Side-chain substitutions in a minibinder against GspF

The binder covered a largely acidic surface of general secretion pathway protein GspF from Pseudomonadota. This surface ran from the start of the target chain, along a helix with hydrophobic side chains exposed among its carboxylates, to a loop rich in aspartate and glutamate.

Target sequence: MTPRTRDEFLDLVDQLIFEIEEVMMCAQDEGDPEDYEFSELLPVYEQLSGDLKKLHAEVMQGRHVFGEDRDLPFMPLVNKWKQRLPFYNLFATLNAAQKHGF

Starting binder, 85 residues: SERARWLLERFWEFYERAKKLFDAMFRRIYRLEAEARNAKDADERRKLEERIEKLRRRLYKRRQRFYQWMIEMLERIIEAAAADQ

Predicted complex (target, then binder):
């Protein structure tokens, strides 16, 4: 379901930040072979978390421009890793709302 | 009640993913406890027990954060549903 308001957009941004932080916490155990999938993506998660926090701040301050069929700045990174990101659909939903605007 | 439906969908989607992560962390702790019981010497056992303790602290912290998130989301869902009255 695509966010239809600025508040719903921010809800989804908050959810993505929360979920990325949960996955990063799971990847912190260097000695567990079952964490290799998570640990390989740790730099990607760190970058996306930072980008999402910046986006959140810019929207809250009224400095973010929605619409004009423009992708969010971090979408090239998201698409590069789309087969490995467990919540790619959330990013795609967020970007669809960004391109459409409010 | 479109707002309530939006929030409920966010709640269930995240709840299901979070449960899988917690289950994985519980299974990891269980395996390490078994390894510690079968450790070859006291140094290996001590290192495994330290690692288990770190994971338990992380798990409890993440669980508390998740419970707080659940409470806040349910309150927002209830408020959105009441606002449709």
């Amino acid at each position: 379901m695509t966010p239809r308001t600025r508040d719903e957009f921010l809800d989804l941004v908050d959810q993505l930040i929360f979920e990325i932080e949960e996955v990063m916490m799971c990847a912190q155990d260097e000695g567990d072979p079952e964490d290799y999938e998570f640990s390989e993506l740790l730099p990607v998660y760190e970058q996306l978390s930072g980008d999402l926090k910046k986006l959140h701040a810019e929207v809250m301050q009224g400095r973010h421009v929605f619409g004009e069929d423009r992708d969010l700045p971090f979408m090239p990174l998201v698409n590069k890793w789309k087969q490995r990101l467990p919540f790619y659909n959330l990013f795609a939903t967020l970007n669809a709302a960004q391109k459409h605007g409010f | 009640s479109e707002r309530a439906r939006w929030l409920l969908e966010r709640f269930w989607e995240f709840y299901e993913r979070a449960k899988k992560l917690f289950d994985a962390m519980f299974r990891r702790i269980y395996r390490l406890e078994a390894e510690a019981r079968n450790a070859k010497d006291a140094d290996e056992r001590r290192k495994l027990e330290e690692r288990i303790e770190k994971l338990r602290r992380r798990l409890y912290k993440r669980r508390q954060r998740f419970y707080q998130w659940m409470i806040e989301m349910l309150e927002r869902i209830i408020e959105a549903a009441a606002a449709d009255q």

Two binder helices faced the target, and each step altered the running best, the most favorably ranked design up to that point. All structures were computer models, and all effects on binding were predicted from them rather than measured.

In step 1, W6G/L55M greatly weakened predicted binding to the target. Trp6, on the binder's first helix, had rested against target Met1, Thr2, Pro3 and Glu8, while Leu55, on the second, had touched target Asp29. The variant could not be placed reliably. Glycine removes the ring and tends to destabilize helices, making it the likelier cause, although the two substitutions were not separated.

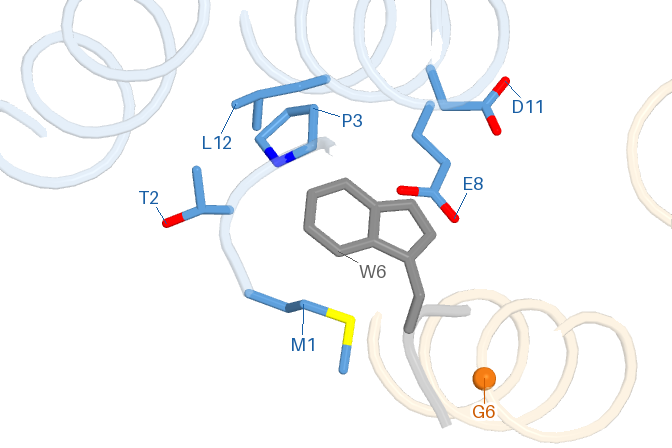
W6G near target Met1, Thr2, Pro3 and Glu8, with the old side chain gray, the new one orange and target residues blue. The close-ups each come from a single predicted structure, whose polar contacts are dashed; the text goes by what most predictions agree on, which may be fewer bonds.

With R3K/R51S in step 2, the binder was predicted to hold the target less strongly, so the starting design stayed. Binder Arg3 had formed a salt bridge with target Asp11. Binder Arg51 had paired with Asp29 in the target's acidic loop and hydrogen-bonded to the Gly31 backbone. No dependable model of the new complex emerged, but weaker charge pairing at both ends of the site was a plausible cause.

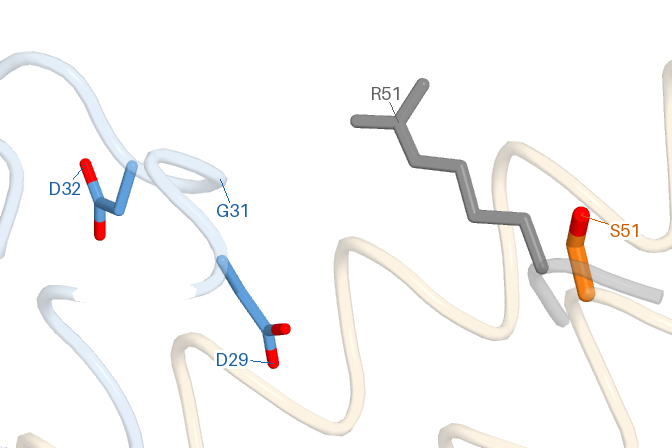
R51S beside target Asp29, Gly31 and Asp32.

For the F14Y/R65E variant in step 3, expected binding was about on par with the running best's, and the pair was not kept. Binder Tyr14 preserved the phenylalanine's contacts with target Phe18 and Glu19 and added a hydrogen bond to Glu22. Binder Glu65 still lay against target Phe18 but lacked the arginine's salt bridges to Glu21 and Glu22. Gains and losses may have cancelled.

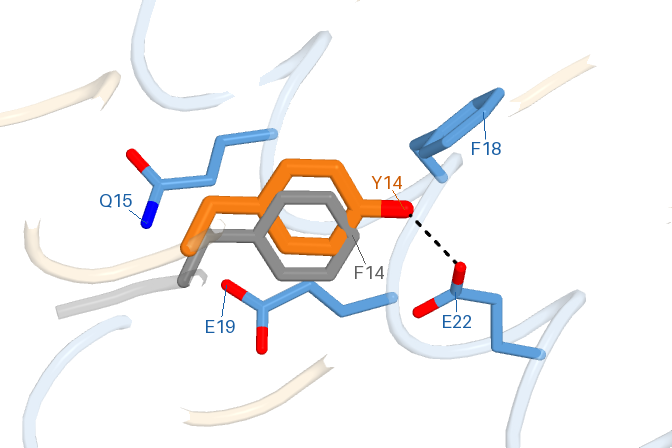
F14Y among target Gln15, Phe18, Glu19 and Glu22.

Predicted binding after E2A/R5E in step 4 was essentially unchanged, and the starting design remained. Binder position 2 traded a salt bridge with target Arg4 for a backbone hydrogen bond to the same residue. Binder Arg5 had only grazed target Met1, and Glu5 made no lasting contact. Neither side chain appeared to contribute much.

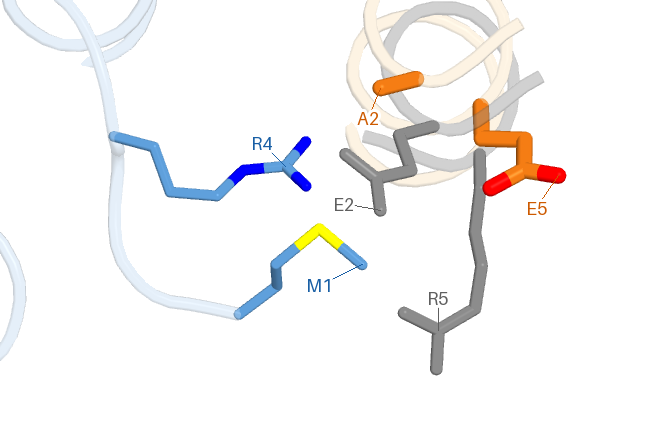
E2A/R5E near target Met1 and Arg4.

The W69M/D84A variant in step 5 was a keeper, predicted to bind better, and became the running best. Binder Met69 retained the tryptophan's contact with target Phe18 and also reached Gln15. Elsewhere, binder Arg3 gained a salt bridge to target Glu8 and binder Arg62 a hydrogen bond to the target's Glu22 backbone, while binder Arg65 lost its bridge to Glu21. Position 84 stayed off the interface, so the more flexible side chain at 69 was the likelier contributor, though it was not tested alone.

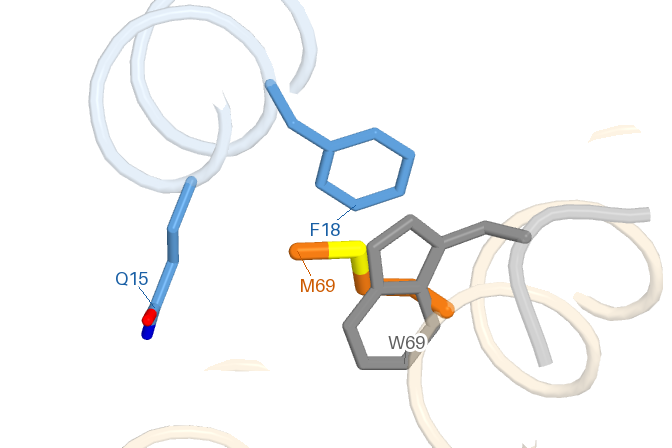
W69M beside target Gln15 and Phe18.

In step 6, R10Y/F14T sharply weakened computed binding and was discarded. Binder Arg10 had only brushed target Gln15 and Leu90, whereas binder Phe14 had sat against target Phe18 and Glu19. The variant's position on the target was uncertain. Threonine, small and less suited to helices, probably could not replace the ring, and the tyrosine may have added a penalty of its own.

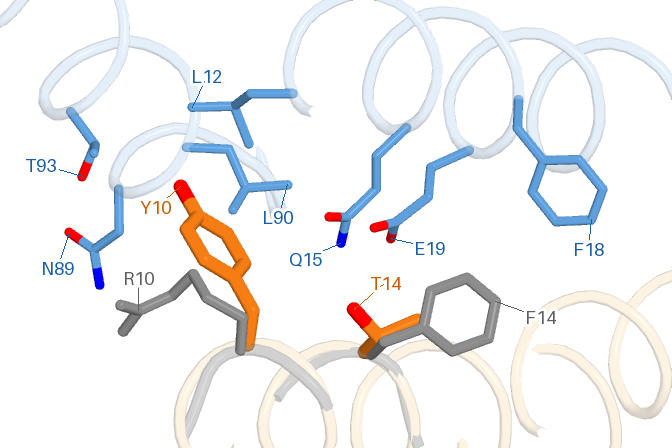
R10Y/F14T laid onto the earlier design's pose, near target Gln15, Phe18, Glu19 and Leu90.

Altered by R27H/R62Y in step 7, the binder was expected to bind far less strongly, and the pair was left behind. Binder Arg27 had scarcely reached target Glu37, but binder Arg62 had held target Glu22 through both its carboxylate and its backbone. With no trustworthy new complex, the cause stayed open. A bulky, rigid ring may have fitted poorly at position 62.

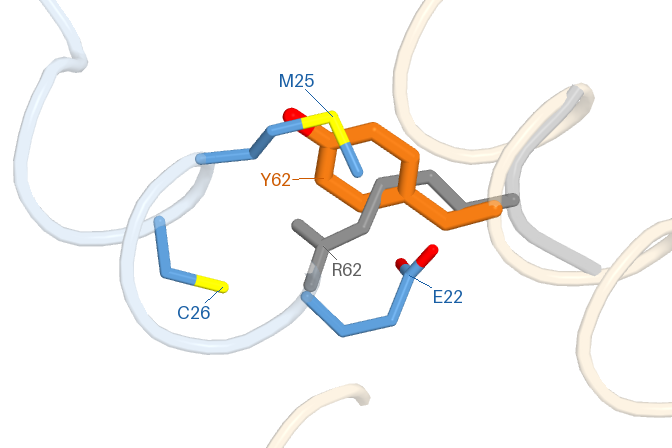
R62Y laid onto the earlier design's pose, near target Glu22, Met25 and Cys26.

For R17K/R65Q in step 8, modelled binding was much weaker than the running best's, and neither substitution was retained. Binder Arg17 had paired with target Glu19 while lying against Pro86 and Phe87. Binder Arg65 had covered target Phe18 and paired with Glu22. The variant found no convincing placement. Since lysine keeps the charge, any cost at 17 may have come from losing arginine's flat packing surface, while glutamine removed the charge at 65.

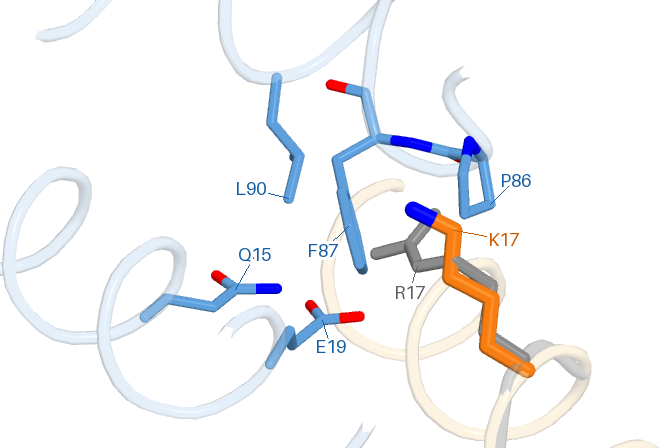
R17K overlaid on the earlier design's pose, with target Glu19, Pro86 and Phe87.

Predicted binding after R10Y/R31K in step 9 was greatly reduced, and the running best stood. Binder Arg10 had made only glancing contact with target Gln15 and Leu90, as had binder Arg31 with target Asp32. Those contacts did not explain the loss, and the new interface could not be modelled reliably. Its presence in both this step and step 6 cast suspicion on Tyr10 without isolating it.

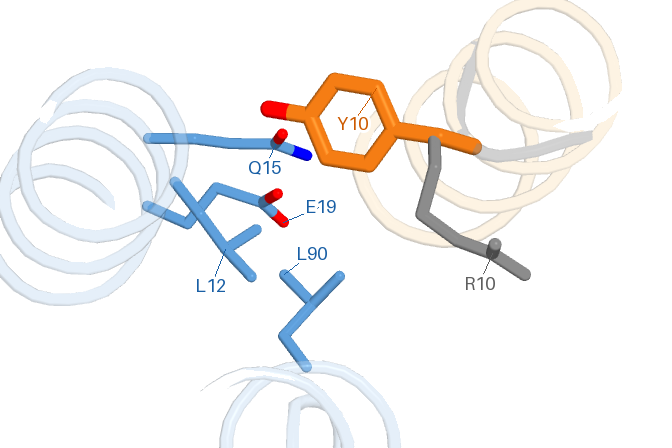
R10Y overlaid on the earlier design's pose, with target Leu12, Gln15, Glu19 and Leu90.

The R3E/R17K variant in step 10 was dropped, as it was predicted to bind far worse. Binder Arg3 had touched target Met1 and the like-charged Arg4 and formed a salt bridge with Glu8. No clear binding arrangement emerged, but a glutamate there could have been repelled by target Glu8. Lys17 may again have disturbed packing near target Pro86 and Phe87, so the blame could not be divided.

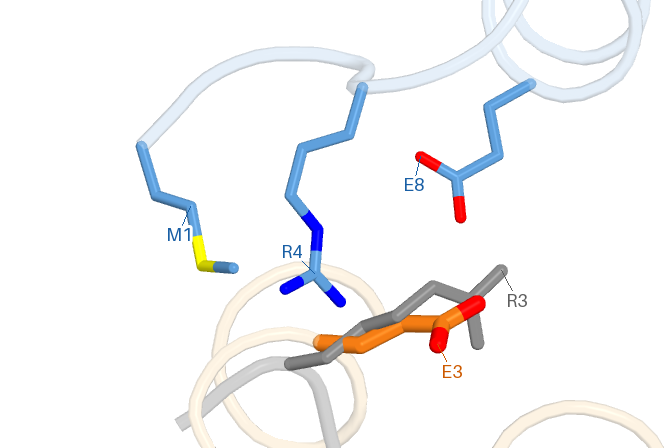
R3E laid onto the earlier design's pose, near target Met1, Arg4 and Glu8.

In step 11, W6Y/R28Y weakened predicted binding and was not carried forward. Binder Trp6 had lain against target Met1 and Pro3 and hydrogen-bonded to the Met1 backbone. Binder Arg28 had touched target Asp29 and paired with Asp35. The variant's contacts were uncertain, but removing a positive charge from beside the acidic loop was a reasonable explanation. The effect of Tyr6 could not be separated out.

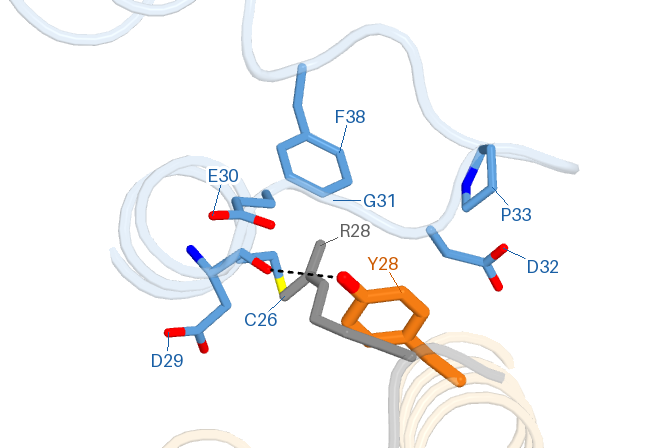
R28Y near target Cys26, Asp29, Asp32 and Phe38.

Given L21K/L32M in step 12, the binder was predicted to bind less strongly, and the running best was unchanged. Binder Leu21 had nestled against target Val23 and Phe38, whereas Lys21 merely skimmed target Glu22. Binder position 32 had no stable contact in either form. Some packing was gained around target Asp11 and Leu12, but the contacts added in step 5 disappeared. The hydrophobic patch probably suited leucine better than a charge, despite its acidic surroundings.

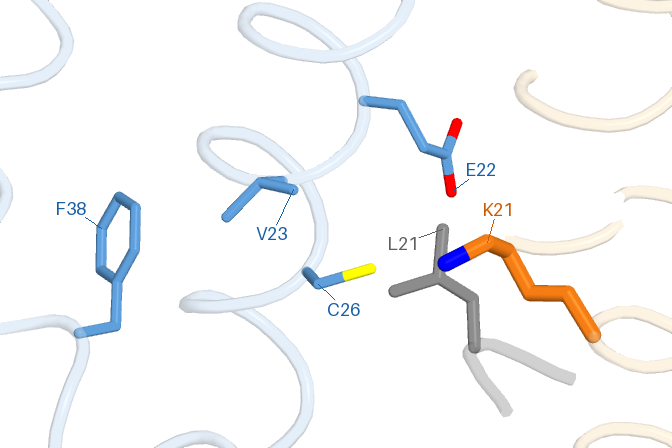
L21K among target Glu22, Val23, Cys26 and Phe38.

For the R17F/R62I variant in step 13, expected binding was stronger than the running best's, and it took over that role. Binder Phe17 gave up the salt bridge to target Glu19 and instead lay against Glu19, Val23 and Phe87. Binder Ile62 exchanged the polar links to target Glu22 for contact with Met25. Hydrophobic packing apparently more than repaid the lost salt bridges, which often contribute little when exposed to water. The credit belonged to the pair.

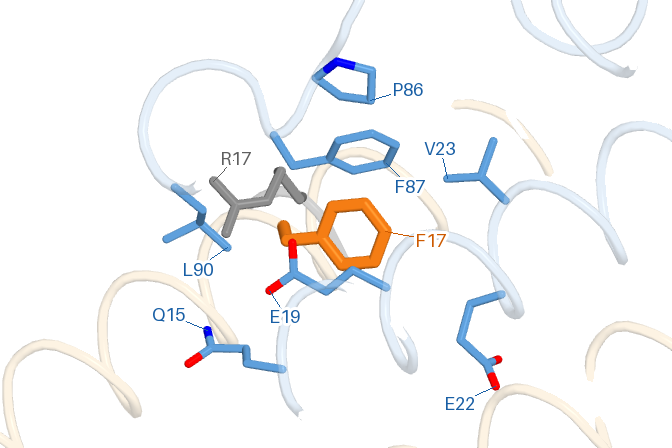
R17F beside target Glu19, Val23, Pro86 and Phe87.

Computed binding after R10L/M69R in step 14 was improved, and both substitutions were carried forward. Binder position 10 kept its backbone hydrogen bond to target Gln15, while its packing shifted from Leu12 to Asp11. Binder Arg69 maintained the contact with target Phe18 and added a hydrogen bond to Gln15. A compact leucine may have fitted well at 10, and arginine may have helped by offering both a long stem and a polar tip.

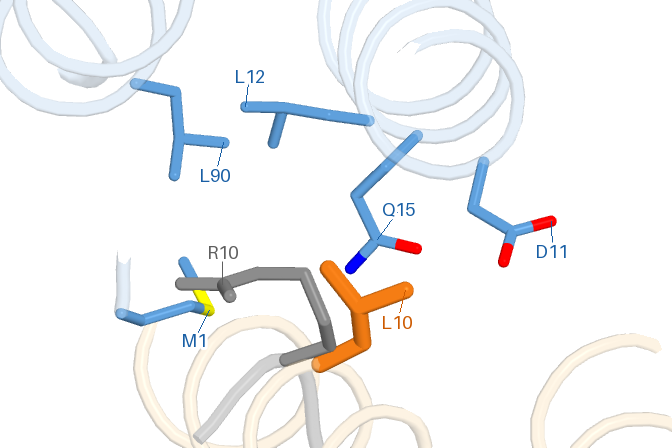
R10L near target Asp11, Leu12 and Gln15.

The W6F/K47R variant in step 15 was kept, with better predicted binding. Binder Phe6 met the same target residues as the tryptophan (Met1, Thr2, Pro3, Glu8 and Asp11), though without the hydrogen bond to Asp11. Binder Arg3 regained its salt bridge to target Glu8, and binder Glu9 hydrogen-bonded to the target's Met1 backbone, while binder Leu10 and Glu13 lost hydrogen bonds to target Gln15. The smaller ring may have let this end settle more closely. Binder position 47 made no persistent contact, but an indirect effect remained possible.

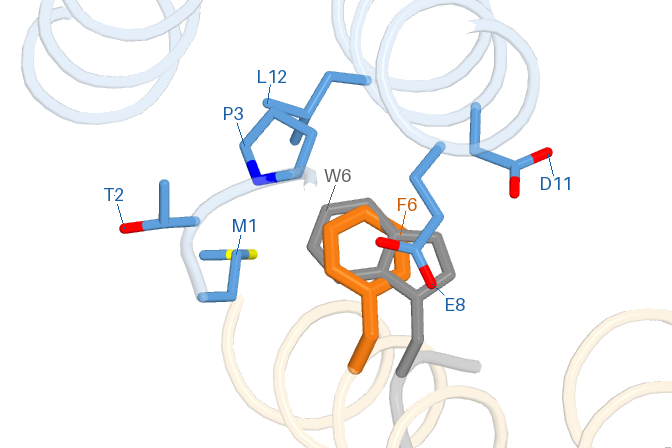
W6F among target Met1, Thr2, Pro3, Glu8 and Asp11.

In step 16, F17R/I62R left predicted binding roughly unchanged and was not adopted. Binder Arg17 recovered its salt bridge to target Glu19 but lost the ring's contacts with Val23 and Phe87. Binder Arg62 left target Met25 to pair with Glu22 and touch Cys26. Reversing step 13 thus carried no clear cost. The contacts did not explain why, though the intervening substitutions may have shifted the balance between packing and charge pairing.

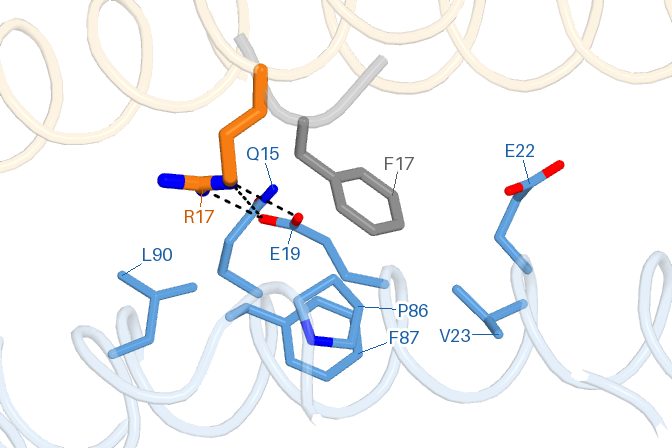
F17R near target Glu19, Val23, Phe87 and Leu90.

The best design overall came from step 15 and was predicted to bind far better than the starting design, with a confidently modelled interface. It differed from the start by W6F/R10L/R17F/K47R/R62I/W69R/D84A.

Final binder: SERARFLLELFWEFYEFAKKLFDAMFRRIYRLEAEARNAKDADERRRLEERIEKLRRRLYKIRQRFYQRMIEMLERIIEAAAAAQ

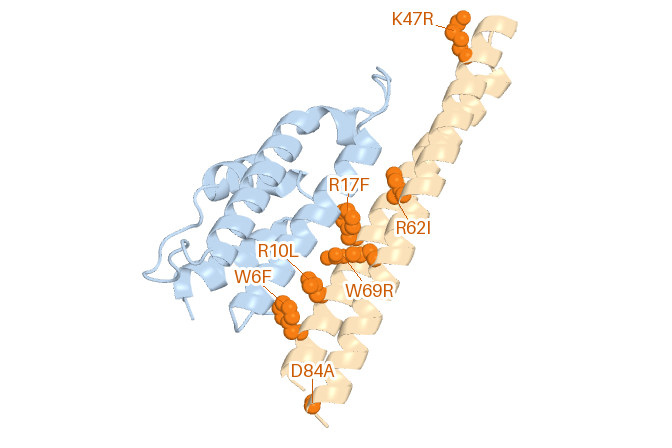
The whole final complex, with the target pale blue, the binder pale orange and side chains that differ from the start shown as orange spheres.

Taken together, the predictions favored a hydrophobic strip along the binder's first helix. It comprised phenylalanine at 6 against the start of the target chain, leucine at 10 by target Asp11 and Gln15, an aromatic ring at 14 on target Phe18, and leucine at 21 by target Phe38. On the second helix, arginines at 65 and 69 suited target Phe18 while reaching Glu22 and Gln15, respectively. Binder positions 17 and 62 accepted either phenylalanine with isoleucine or two arginines, with the hydrophobic pair predicted to do at least as well.

Around that strip, the predictions favored keeping binder arginines at 3 and 76 near target Glu8 and Asp11, and at 28, 31, 51 and 58 along the acidic loop. They disfavored variants with glycine at 6, tyrosine at 10 or 62, threonine at 14, lysine at 17 or 21, or a lost arginine at 3, 28 or 51. Because every substitution was made with a partner, each of these single-position preferences remained an inference.